User: The target is an SRPBCC domain-containing protein from Arenimonas, possibly just one domain of it.

Target sequence: MAIAPDLIATPGVVDLSFRRLLPAPRARVWAAWTEAARFAQWFGPHGSRVDPCEVDARVGGRLFFCHRHLDYPDVWVLGEYTEVVPMERLVFTVGFADPDGQPRPRDNFAAQSRIEVVLSDHAAGTEMRIRHTGLSSDQGESIGWRQSLERLESLFRTDPA

Starting minibinder: MSITDEELDELIAAYASGQIDIVELFSVLAAGIEFTPEQKERLIRAVKESGGLNQILINYVELRELKKLMTPENRELHDEIVRNAFA

Here is the predicted structure of the unmutated complex.
């Protein structure tokens, strides 16, 4: 199990960054991250479903959901929001969990990692920047993000406003 | 059809280094390669230790299709690899 004190960098930590221009106002992009029903529509690799999904997007609030994959095992995720600046900045932790909502650290993965989302206005709609830090390695995480972001972009193409 | 220990070493090293991904690795199972019990254990461990959980998740649609092409023994190996990666 990894221990990650505030003052010490964890060796082997990987940072991933993404930038997207979304044809939607910041309020809609914000809702896609912070409303459980919307978050569940896009978060995860192609073909997967998010069910159940609990999102309490306030500092100290809980993020808890399950990725479901036909004929493959469920993956439960537990997180906590640490910064919430409406329509501007969202920071939360994520880690593996049991179905009962208890942390379930796994060998070869950090016990938790951190996701930072920053939204700003852009002539084309919203500029979204994501940083995912505290990962032990990139063994598919960047590909998984690209798949999720394709799903998110698809939501705005089929329901612009 | 079997695989030598040296060939398996090369396959595992290519997977662990990212030269091949989990779909390419499982294609070997779909090609009908037979593995000894010790070779199966090495594959199970290699996938678990080298990001197997995430790679399986991002590719599961393709892996489901590959599994249909496997022998019964290699389907069982596939399931054991998955089970251990998610353990």
């Amino acid at each position: 199990m990894a221990i990650a004190p505030d003052l010490i960098a964890t060796p082997g930590v990987v940072d991933l960054s993404f930038r997207r221009l979304l044809p939607a106002p910041r309020a809609r992009v914000w809702a896609a991250w912070t409303e459980a029903a919307r978050f569940a529509q896009w978060f995860g690799p192609h073909g997967s479903r998010v069910d159940p999904c609990e999102v309490d997007a306030r500092v100290g609030g809980r993020l808890f959901f399950c990725h479901r994959h036909l004929d493959y095992p469920d993956v439960w995720v537990l997180g906590e929001y640490t910064e919430v600046v409406p329509m501007e900045r969202l920071v939360f932790t994520v880690g593996f969990a049991d179905p009962d909502g208890q942390p379930r650290p796994r060998d070869n993965f950090a016990a938790q990692s951190r996701i930072e989302v920053v939204l700003s206005d852009h002539a084309a709609g919203t500029e979204m920047r994501i940083r995912h830090t505290g990962l032990s390695s990139d063994q598919g995480e960047s590909i998984g993000w690209r798949q999720s972001l394709e799903r998110l972009e698809s939501l705005f193409r089929t329901d612009p406003a | 059809m079997s695989i030598t220990d040296e060939e398996l070493d090369e396959l595992i090293a290519a997977y662990a280094s990212g030269q091949i991904d989990i779909v390419e690795l499982f294609s070997v199972l779909a090609a009908g390669i037979e593995f000894t019990p010790e070779q199966k254990e090495r594959l199970i461990r290699a996938v678990k230790e080298s990001g197997g959980l995430n790679q399986i998740l991002i590719n599961y649609v393709e892996l489901r299709e590959l599994k249909k092409l496997m022998t019964p023994e290699n389907r069982e190996l596939h399931d054991e690899i998955v089970r251990n990666a998610f353990a």

What is the site like?

Model: It is mostly loops, bordered by strands and a helix, and the binder meets it chiefly with helices 4 and 5. Every structure and outcome here is computed, not measured. Each round is compared with the template, the best design so far. Replaced residues are the binder's, and the partners they touch are the target's.

User: Round one changes leucine 53 to histidine, isoleucine 58 to lysine, valine 82 to leucine and alanine 85 to serine. What happens?

Model: Leu53 rests on Phe96, Arg106 and Phe109, Ile58 meets Ile143 and Gln147, Val82 meets Tyr72 and Pro73, and Ala85 grazes Arg106. The variant ranks far lower, with no reliable pose. Putting polar groups into greasy contacts may be responsible.

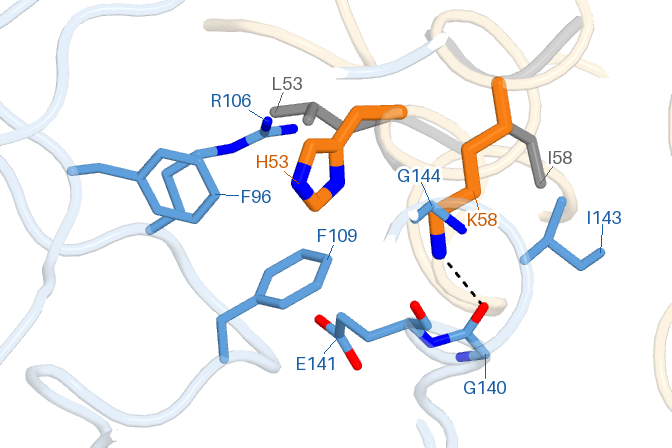
Isoleucine 58 to lysine and leucine 53 to histidine near Phe96, Phe109 and Ile143, with old side chains gray, new ones orange and target residues blue. These views use one predicted model apiece and draw its polar contacts as dashes; the text goes by what most predictions agree on, which may be fewer bonds.

User: What about alanine 87 to glutamate?

Model: Ala87 brushes Arg104 and Arg106. The predicted effect is neutral. Glutamate also only brushes them, forming no salt bridge.

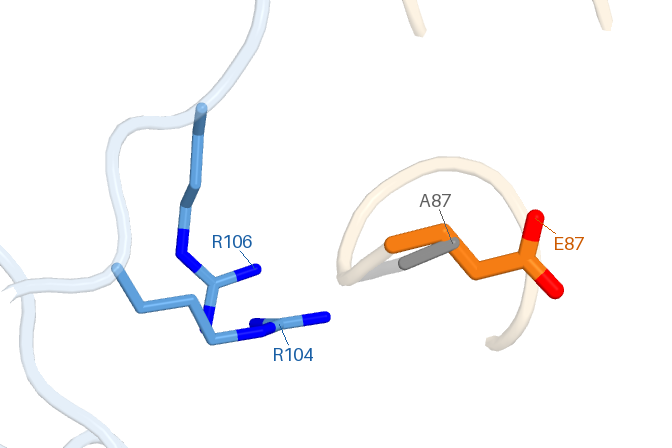
Alanine 87 to glutamate beside Arg104 and Arg106.

User: Alanine 16 to serine, tyrosine 60 to phenylalanine, histidine 78 to asparagine and alanine 87 to leucine?

Model: Ala16 has no steady partner and Ala87 is peripheral. Tyr60 lies against the His69 loop and hydrogen-bonds to the Gly47 and Ser48 backbone, while His78 bonds to Tyr72. The ranking holds level. Phe60 keeps the packing without the bonds, Asn78 lets go, and Leu87 gains a backbone bond to Arg104. The ring at 60 may matter more than its hydroxyl.

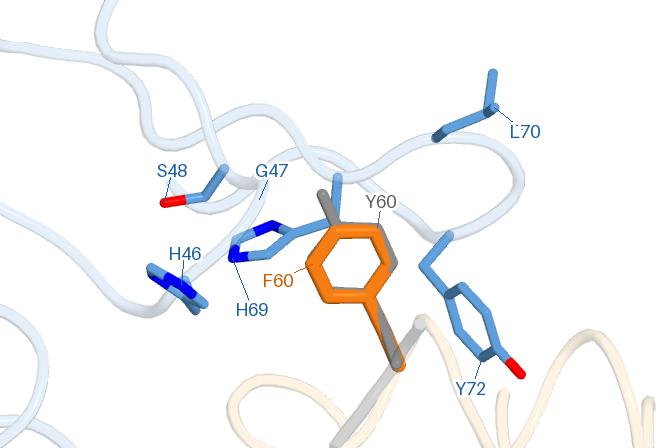
Tyrosine 60 to phenylalanine among Gly47, Ser48, His69 and Tyr72.

User: And isoleucine 58 to leucine?

Model: Ile58 packs against Ile143 and has a backbone hydrogen bond with Gln147. The replacement is predicted to impair binding. Leucine touches Pro45, Gly140 and Ile143, but the Gln147 bond goes, as does the binder's Tyr60 bond to Ser48. The different branching may nudge helix 4 out of place.

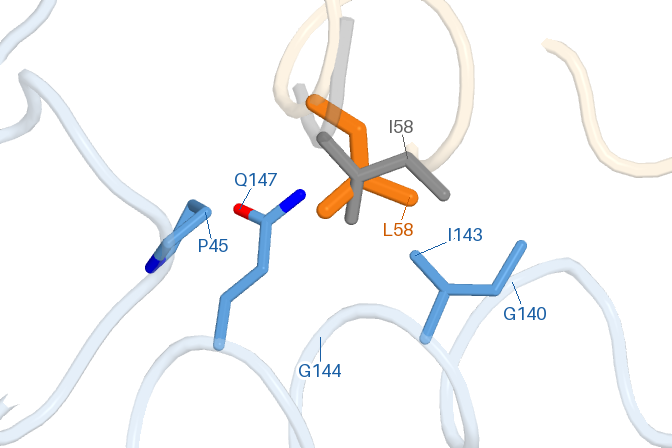
Isoleucine 58 to leucine near Pro45, Ile143 and Gln147.

User: Asparagine 54 to tyrosine, glutamine 55 to tyrosine and valine 82 to isoleucine?

Model: Asn54 touches Phe109 and bonds to Glu141, Gln55 skims Gln139, and Val82 sits on Tyr72 and Pro73. The variant ranks about the same. Both tyrosines reach Gly140 and Ile82 keeps its partners, but the bonds to Glu141, Gly47 and Ser48 disappear while others form. Gains and losses may cancel.

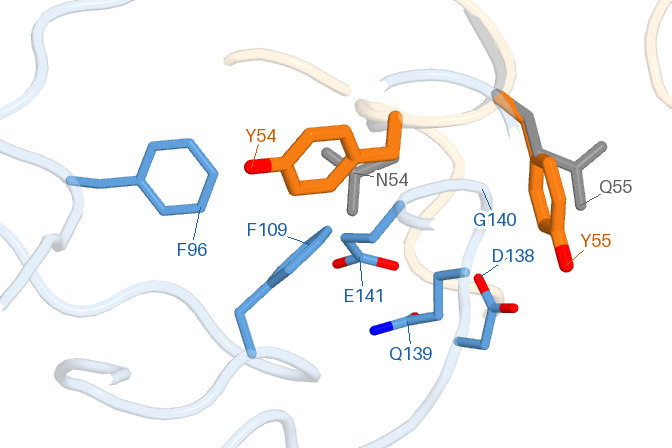
Asparagine 54 and glutamine 55, each to tyrosine, near Phe109, Gln139 and Glu141.

User: Leucine 53 to methionine, leucine 57 to phenylalanine and arginine 64 to leucine?

Model: Leu53 occupies the Phe96 and Phe109 patch, Leu57 contacts His69 and Val75, and Arg64 forms a salt bridge with Asp71. This set underperforms heavily in silico. Phe57 adds Pro45 and His67, but Met53 loses Phe109 and Leu64 keeps only Tyr72. Either loss could contribute.

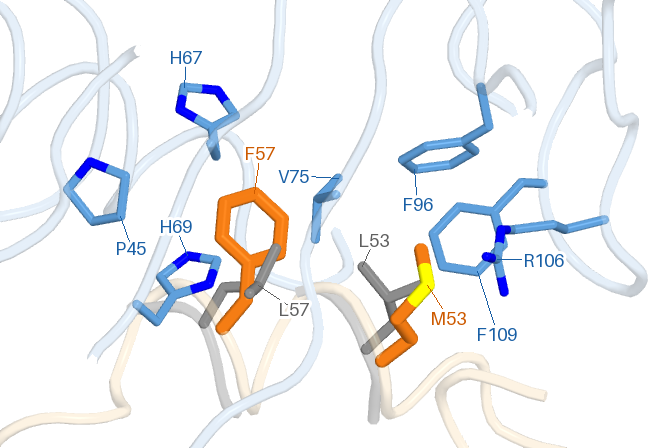
Leucine 57 to phenylalanine and leucine 53 to methionine near His69, Val75 and Phe109.

User: How does valine 61 to leucine fare?

Model: Val61 barely reaches His46. The predicted effect is positive, and Leu61 enters the template. It skims Gly47 too, though such light contact hardly explains the gain.

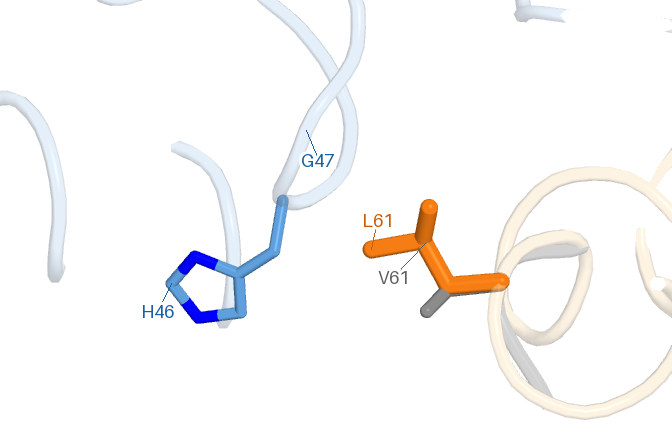
Valine 61 to leucine beside His46 and Gly47.

User: Asparagine 54 to tyrosine, isoleucine 58 to tyrosine, leucine 77 to phenylalanine and histidine 78 to tyrosine?

Model: Asn54 bonds to Glu141, Ile58 covers Gly140 and Ile143, Leu77 has no steady partner, and His78 leans on Tyr72. The combination ranks far lower. Tyr54 and Tyr58 spread over more surface, but Tyr78 stops packing and the binder's Arg64 loses its salt bridge. Together, the bulky rings may unseat the helix.

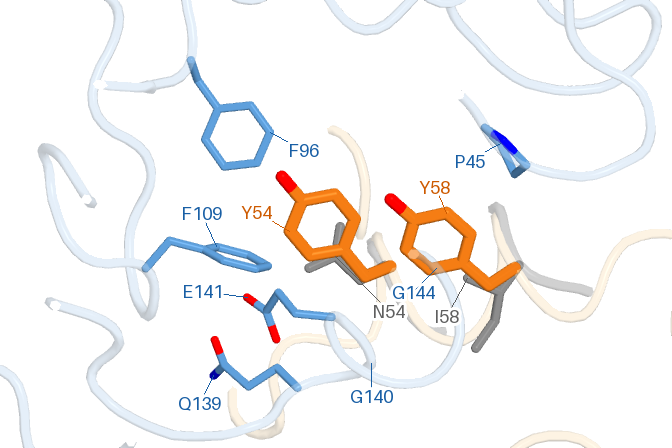
Isoleucine 58 and asparagine 54, each to tyrosine, near Pro45, Phe109 and Gly140.

User: Glutamine 55 to histidine, leucine 57 to glutamine and arginine 64 to histidine?

Model: Gln55 grazes Gln139, Leu57 lies on His69 and Val75, and Arg64 pairs with Asp71. The variant outperforms the template in silico and replaces it. Gln57 keeps that packing, adds Pro45 and hydrogen-bonds to His69. His55 stays peripheral, and His64 trades the salt bridge for a backbone bond with Tyr72. Glutamine plausibly suits a partly polar pocket, though its contribution is not isolated.

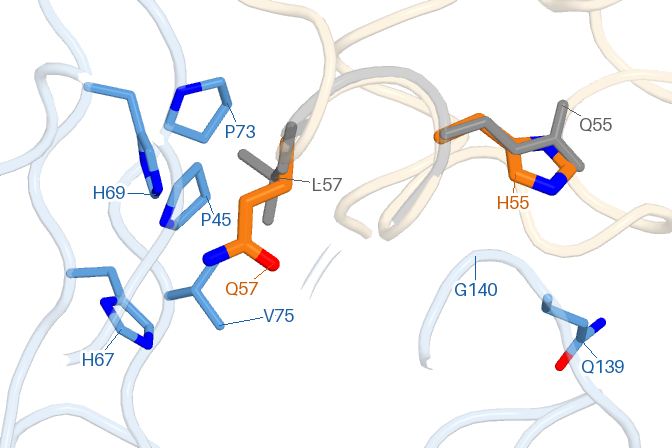
Leucine 57 to glutamine and glutamine 55 to histidine near His69, Val75 and Gln139.

User: Glutamate 49 to serine?

Model: Glu49 only brushes Asn108 and Gln139. The predicted effect is strongly negative. Ser49 has no steady partner, the binder shifts, and its Leu53 leaves Phe96, Arg106 and Phe109. Losing that anchor probably matters, but the contacts do not explain the shift.

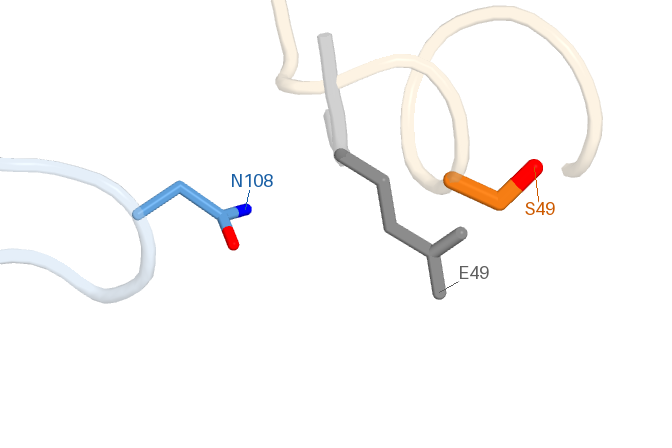
Glutamate 49 to serine beside Asn108.

User: Glutamate 49 to tyrosine, leucine 61 to histidine, histidine 78 to phenylalanine and alanine 85 to serine?

Model: Glu49, Leu61 and Ala85 touch the target lightly, while His78 bonds to Tyr72. The design ranks far lower. No dependable pose emerges, so the cause stays unclear.

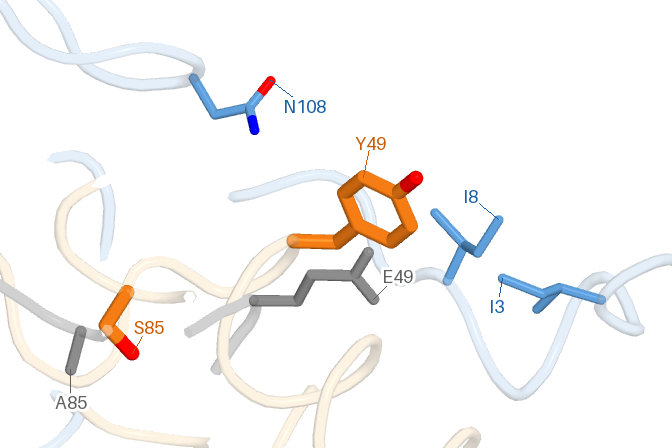
Glutamate 49 to tyrosine and alanine 85 to serine, with target Ile3, Ile8 and Asn108.

User: Histidine 64 to phenylalanine?

Model: His64 has a backbone hydrogen bond with Tyr72. The replacement is predicted to impair binding severely, leaving no trustworthy pose. A wholly nonpolar ring probably fits poorly beside the acidic Asp71.

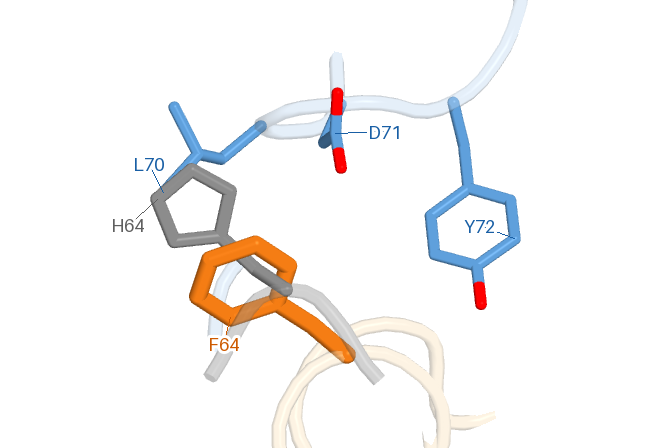
Histidine 64 to phenylalanine near Leu70, Asp71 and Tyr72.

User: Histidine 55 to leucine, isoleucine 58 to tyrosine, glutamate 65 to lysine and leucine 77 to phenylalanine?

Model: His55 skims Gln139 and Gly140, Ile58 meets Gly140, Ile143 and Gln147, and the other two lack steady partners. The ranking is essentially unchanged. Leu55 packs against Gln139, while Tyr58 trades Ile143 for Pro45 and Gly144 and keeps the Gln147 bond. A large ring at 58 thus seems tolerable in this setting.

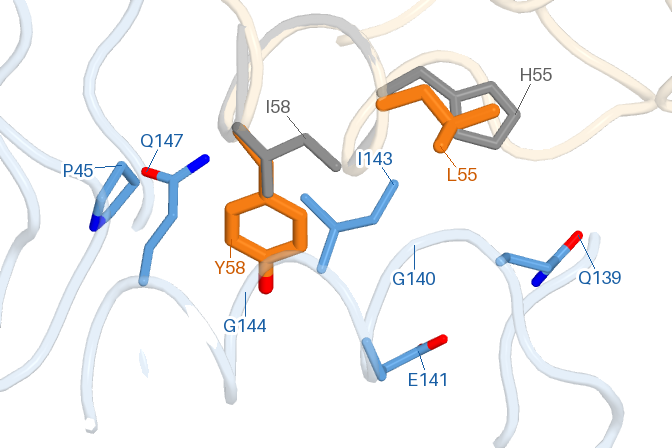
Isoleucine 58 to tyrosine and histidine 55 to leucine near Pro45, Gln139 and Gly144.

User: Glutamate 49 to serine, asparagine 54 to leucine, histidine 55 to glutamine and histidine 64 to arginine?

Model: Glu49 and His55 are peripheral, Asn54 touches Phe109 and bonds to Gln139 and Glu141, and His64 bonds to Tyr72. The set is predicted to improve binding and becomes the template. Leu54 packs across Phe109, Gly140 and Glu141, Arg64 regains the salt bridge while keeping the Tyr72 bond, and the binder's Gly51 bonds to Gln139. These gains may explain why Ser49, costly alone, is accommodated here.

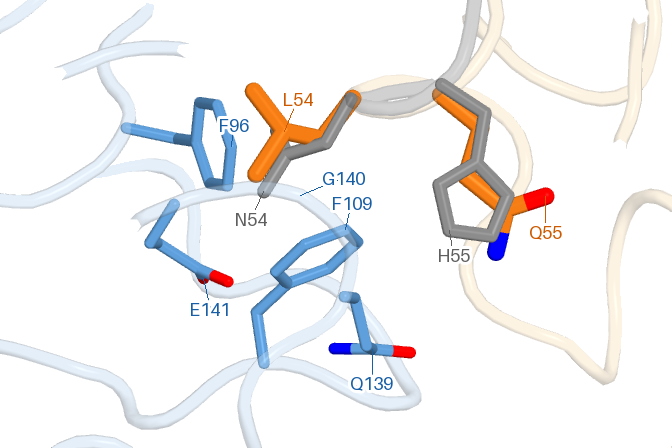
Asparagine 54 to leucine and histidine 55 to glutamine near Phe109, Gln139 and Glu141.

User: Serine 49 to alanine, leucine 53 to alanine and glutamine 57 to methionine?

Model: Ser49 grazes Asn108, Leu53 fills the aromatic patch, and Gln57 bonds to His69. The variant underperforms by a wide margin in silico. Ala53 appears too short to reach its patch, and Met57 packs without the hydrogen bond. Both may hurt.

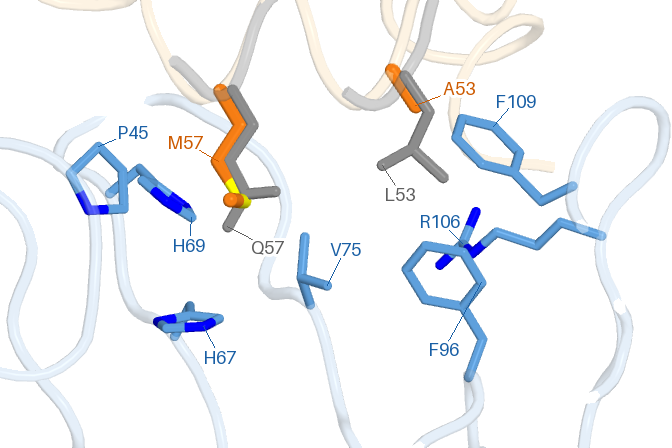
Glutamine 57 to methionine and leucine 53 to alanine near His69, Phe96 and Phe109.

User: Serine 49 to glutamine, glutamine 55 to serine and arginine 64 to lysine?

Model: The first two skim Asn108 and Gln139, while Arg64 engages Leu70, Asp71 and Tyr72. This design ranks lower. Gln49 gains a backbone bond to Asn108, but Lys64 retains only Leu70. Positive charge alone apparently cannot stand in for arginine's broad, hydrogen-bonding tip.

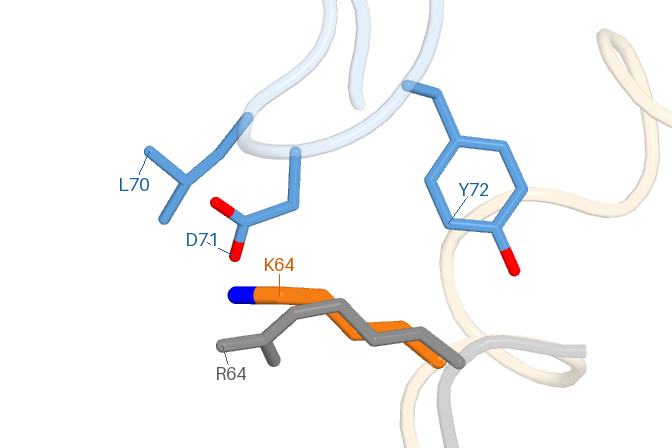
Arginine 64 to lysine near Leu70, Asp71 and Tyr72.

User: Leucine 54 to lysine, glutamine 57 to glutamate, tyrosine 60 to arginine and leucine 61 to asparagine?

Model: Leu54 covers Phe109, Gln57 meets Pro45, His69 and Val75, Tyr60 spans the Gly47 and His69 loops, and Leu61 grazes His46 and Gly47. The predicted effect is negative. Lys54 still touches Phe109, but Glu57 loses Val75, Asn61 detaches, and Arg60 gives up Gly47, Ser48 and Leu70. Its new bonds to His46 and His69 seemingly cannot offset the lost packing.

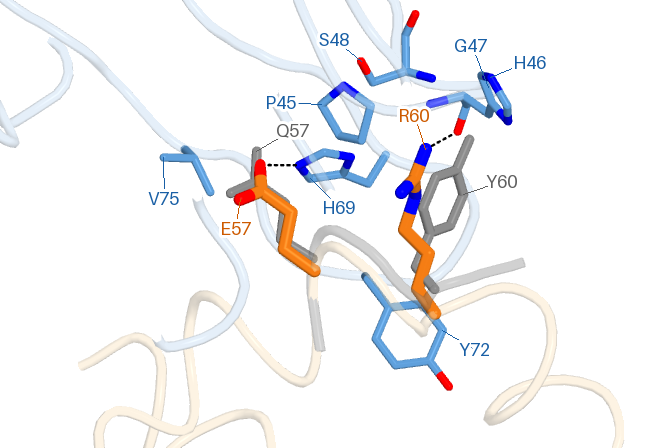
Tyrosine 60 to arginine and glutamine 57 to glutamate near Gly47, His69 and Val75.

User: Lysine 48 to asparagine, serine 49 to tryptophan and glutamine 57 to methionine?

Model: Lys48 has a backbone bond with Asn108, Ser49 brushes that residue, and Gln57 bonds to His69. The variant ranks far lower. Both bonds vanish, Trp49 reaches Asn108 and Phe109, and the binder shifts, its Tyr60 losing both hydrogen bonds. Tryptophan's bulk or the missing His69 bond could be responsible.

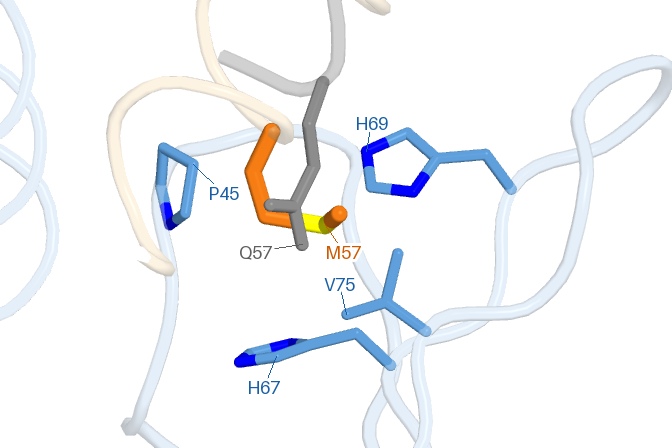
Glutamine 57 to methionine among Pro45, His67, His69 and Val75.

User: Which design comes out best?

Model: The round fourteen template, which ranks far higher than the start and has a confidently predicted interface. It carries Ser49, Leu54, Gln57 and Leu61, with positions 55 and 64 back at their starting residues.

Final sequence: MSITDEELDELIAAYASGQIDIVELFSVLAAGIEFTPEQKERLIRAVKSSGGLLQIQINYLELRELKKLMTPENRELHDEIVRNAFA

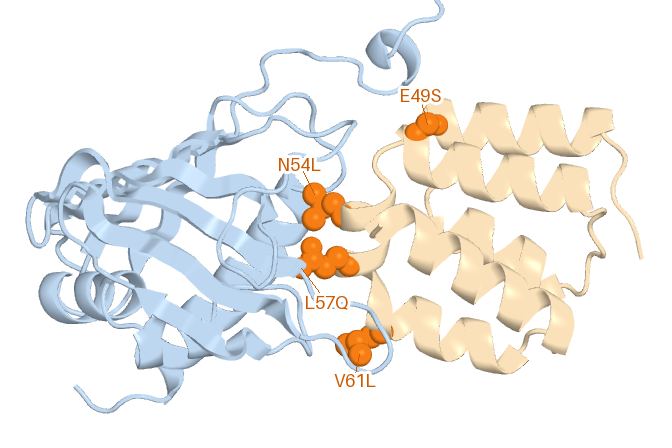
The final complex, with the target pale blue, the binder pale orange and side chains that differ from the start as orange spheres.

User: So what does this target want from a binder?

Model: The predictions favor a helix 4 that combines greasy packing with a few polar anchors. That means leucines at 53 and 54 against the target's Phe109 patch, glutamine at 57 bonding to His69, and isoleucine at 58 on Ile143. They also favor an aromatic ring at 60 between the loops, leucine at 61, and arginine at 64 facing Asp71, where histidine is also workable. The binder's Ile56, His78, Val82 and Phe86 add support around the target's Tyr72 and Pro73, while 55 and 87 look permissive.

The single replacements argue against leucine at 58 and phenylalanine at 64, and show that serine at 49 depends on its company. Less certainly, since other replacements accompany them, the predictions disfavor abandoning Leu53, putting methionine or phenylalanine at 57, and putting leucine or lysine at 64.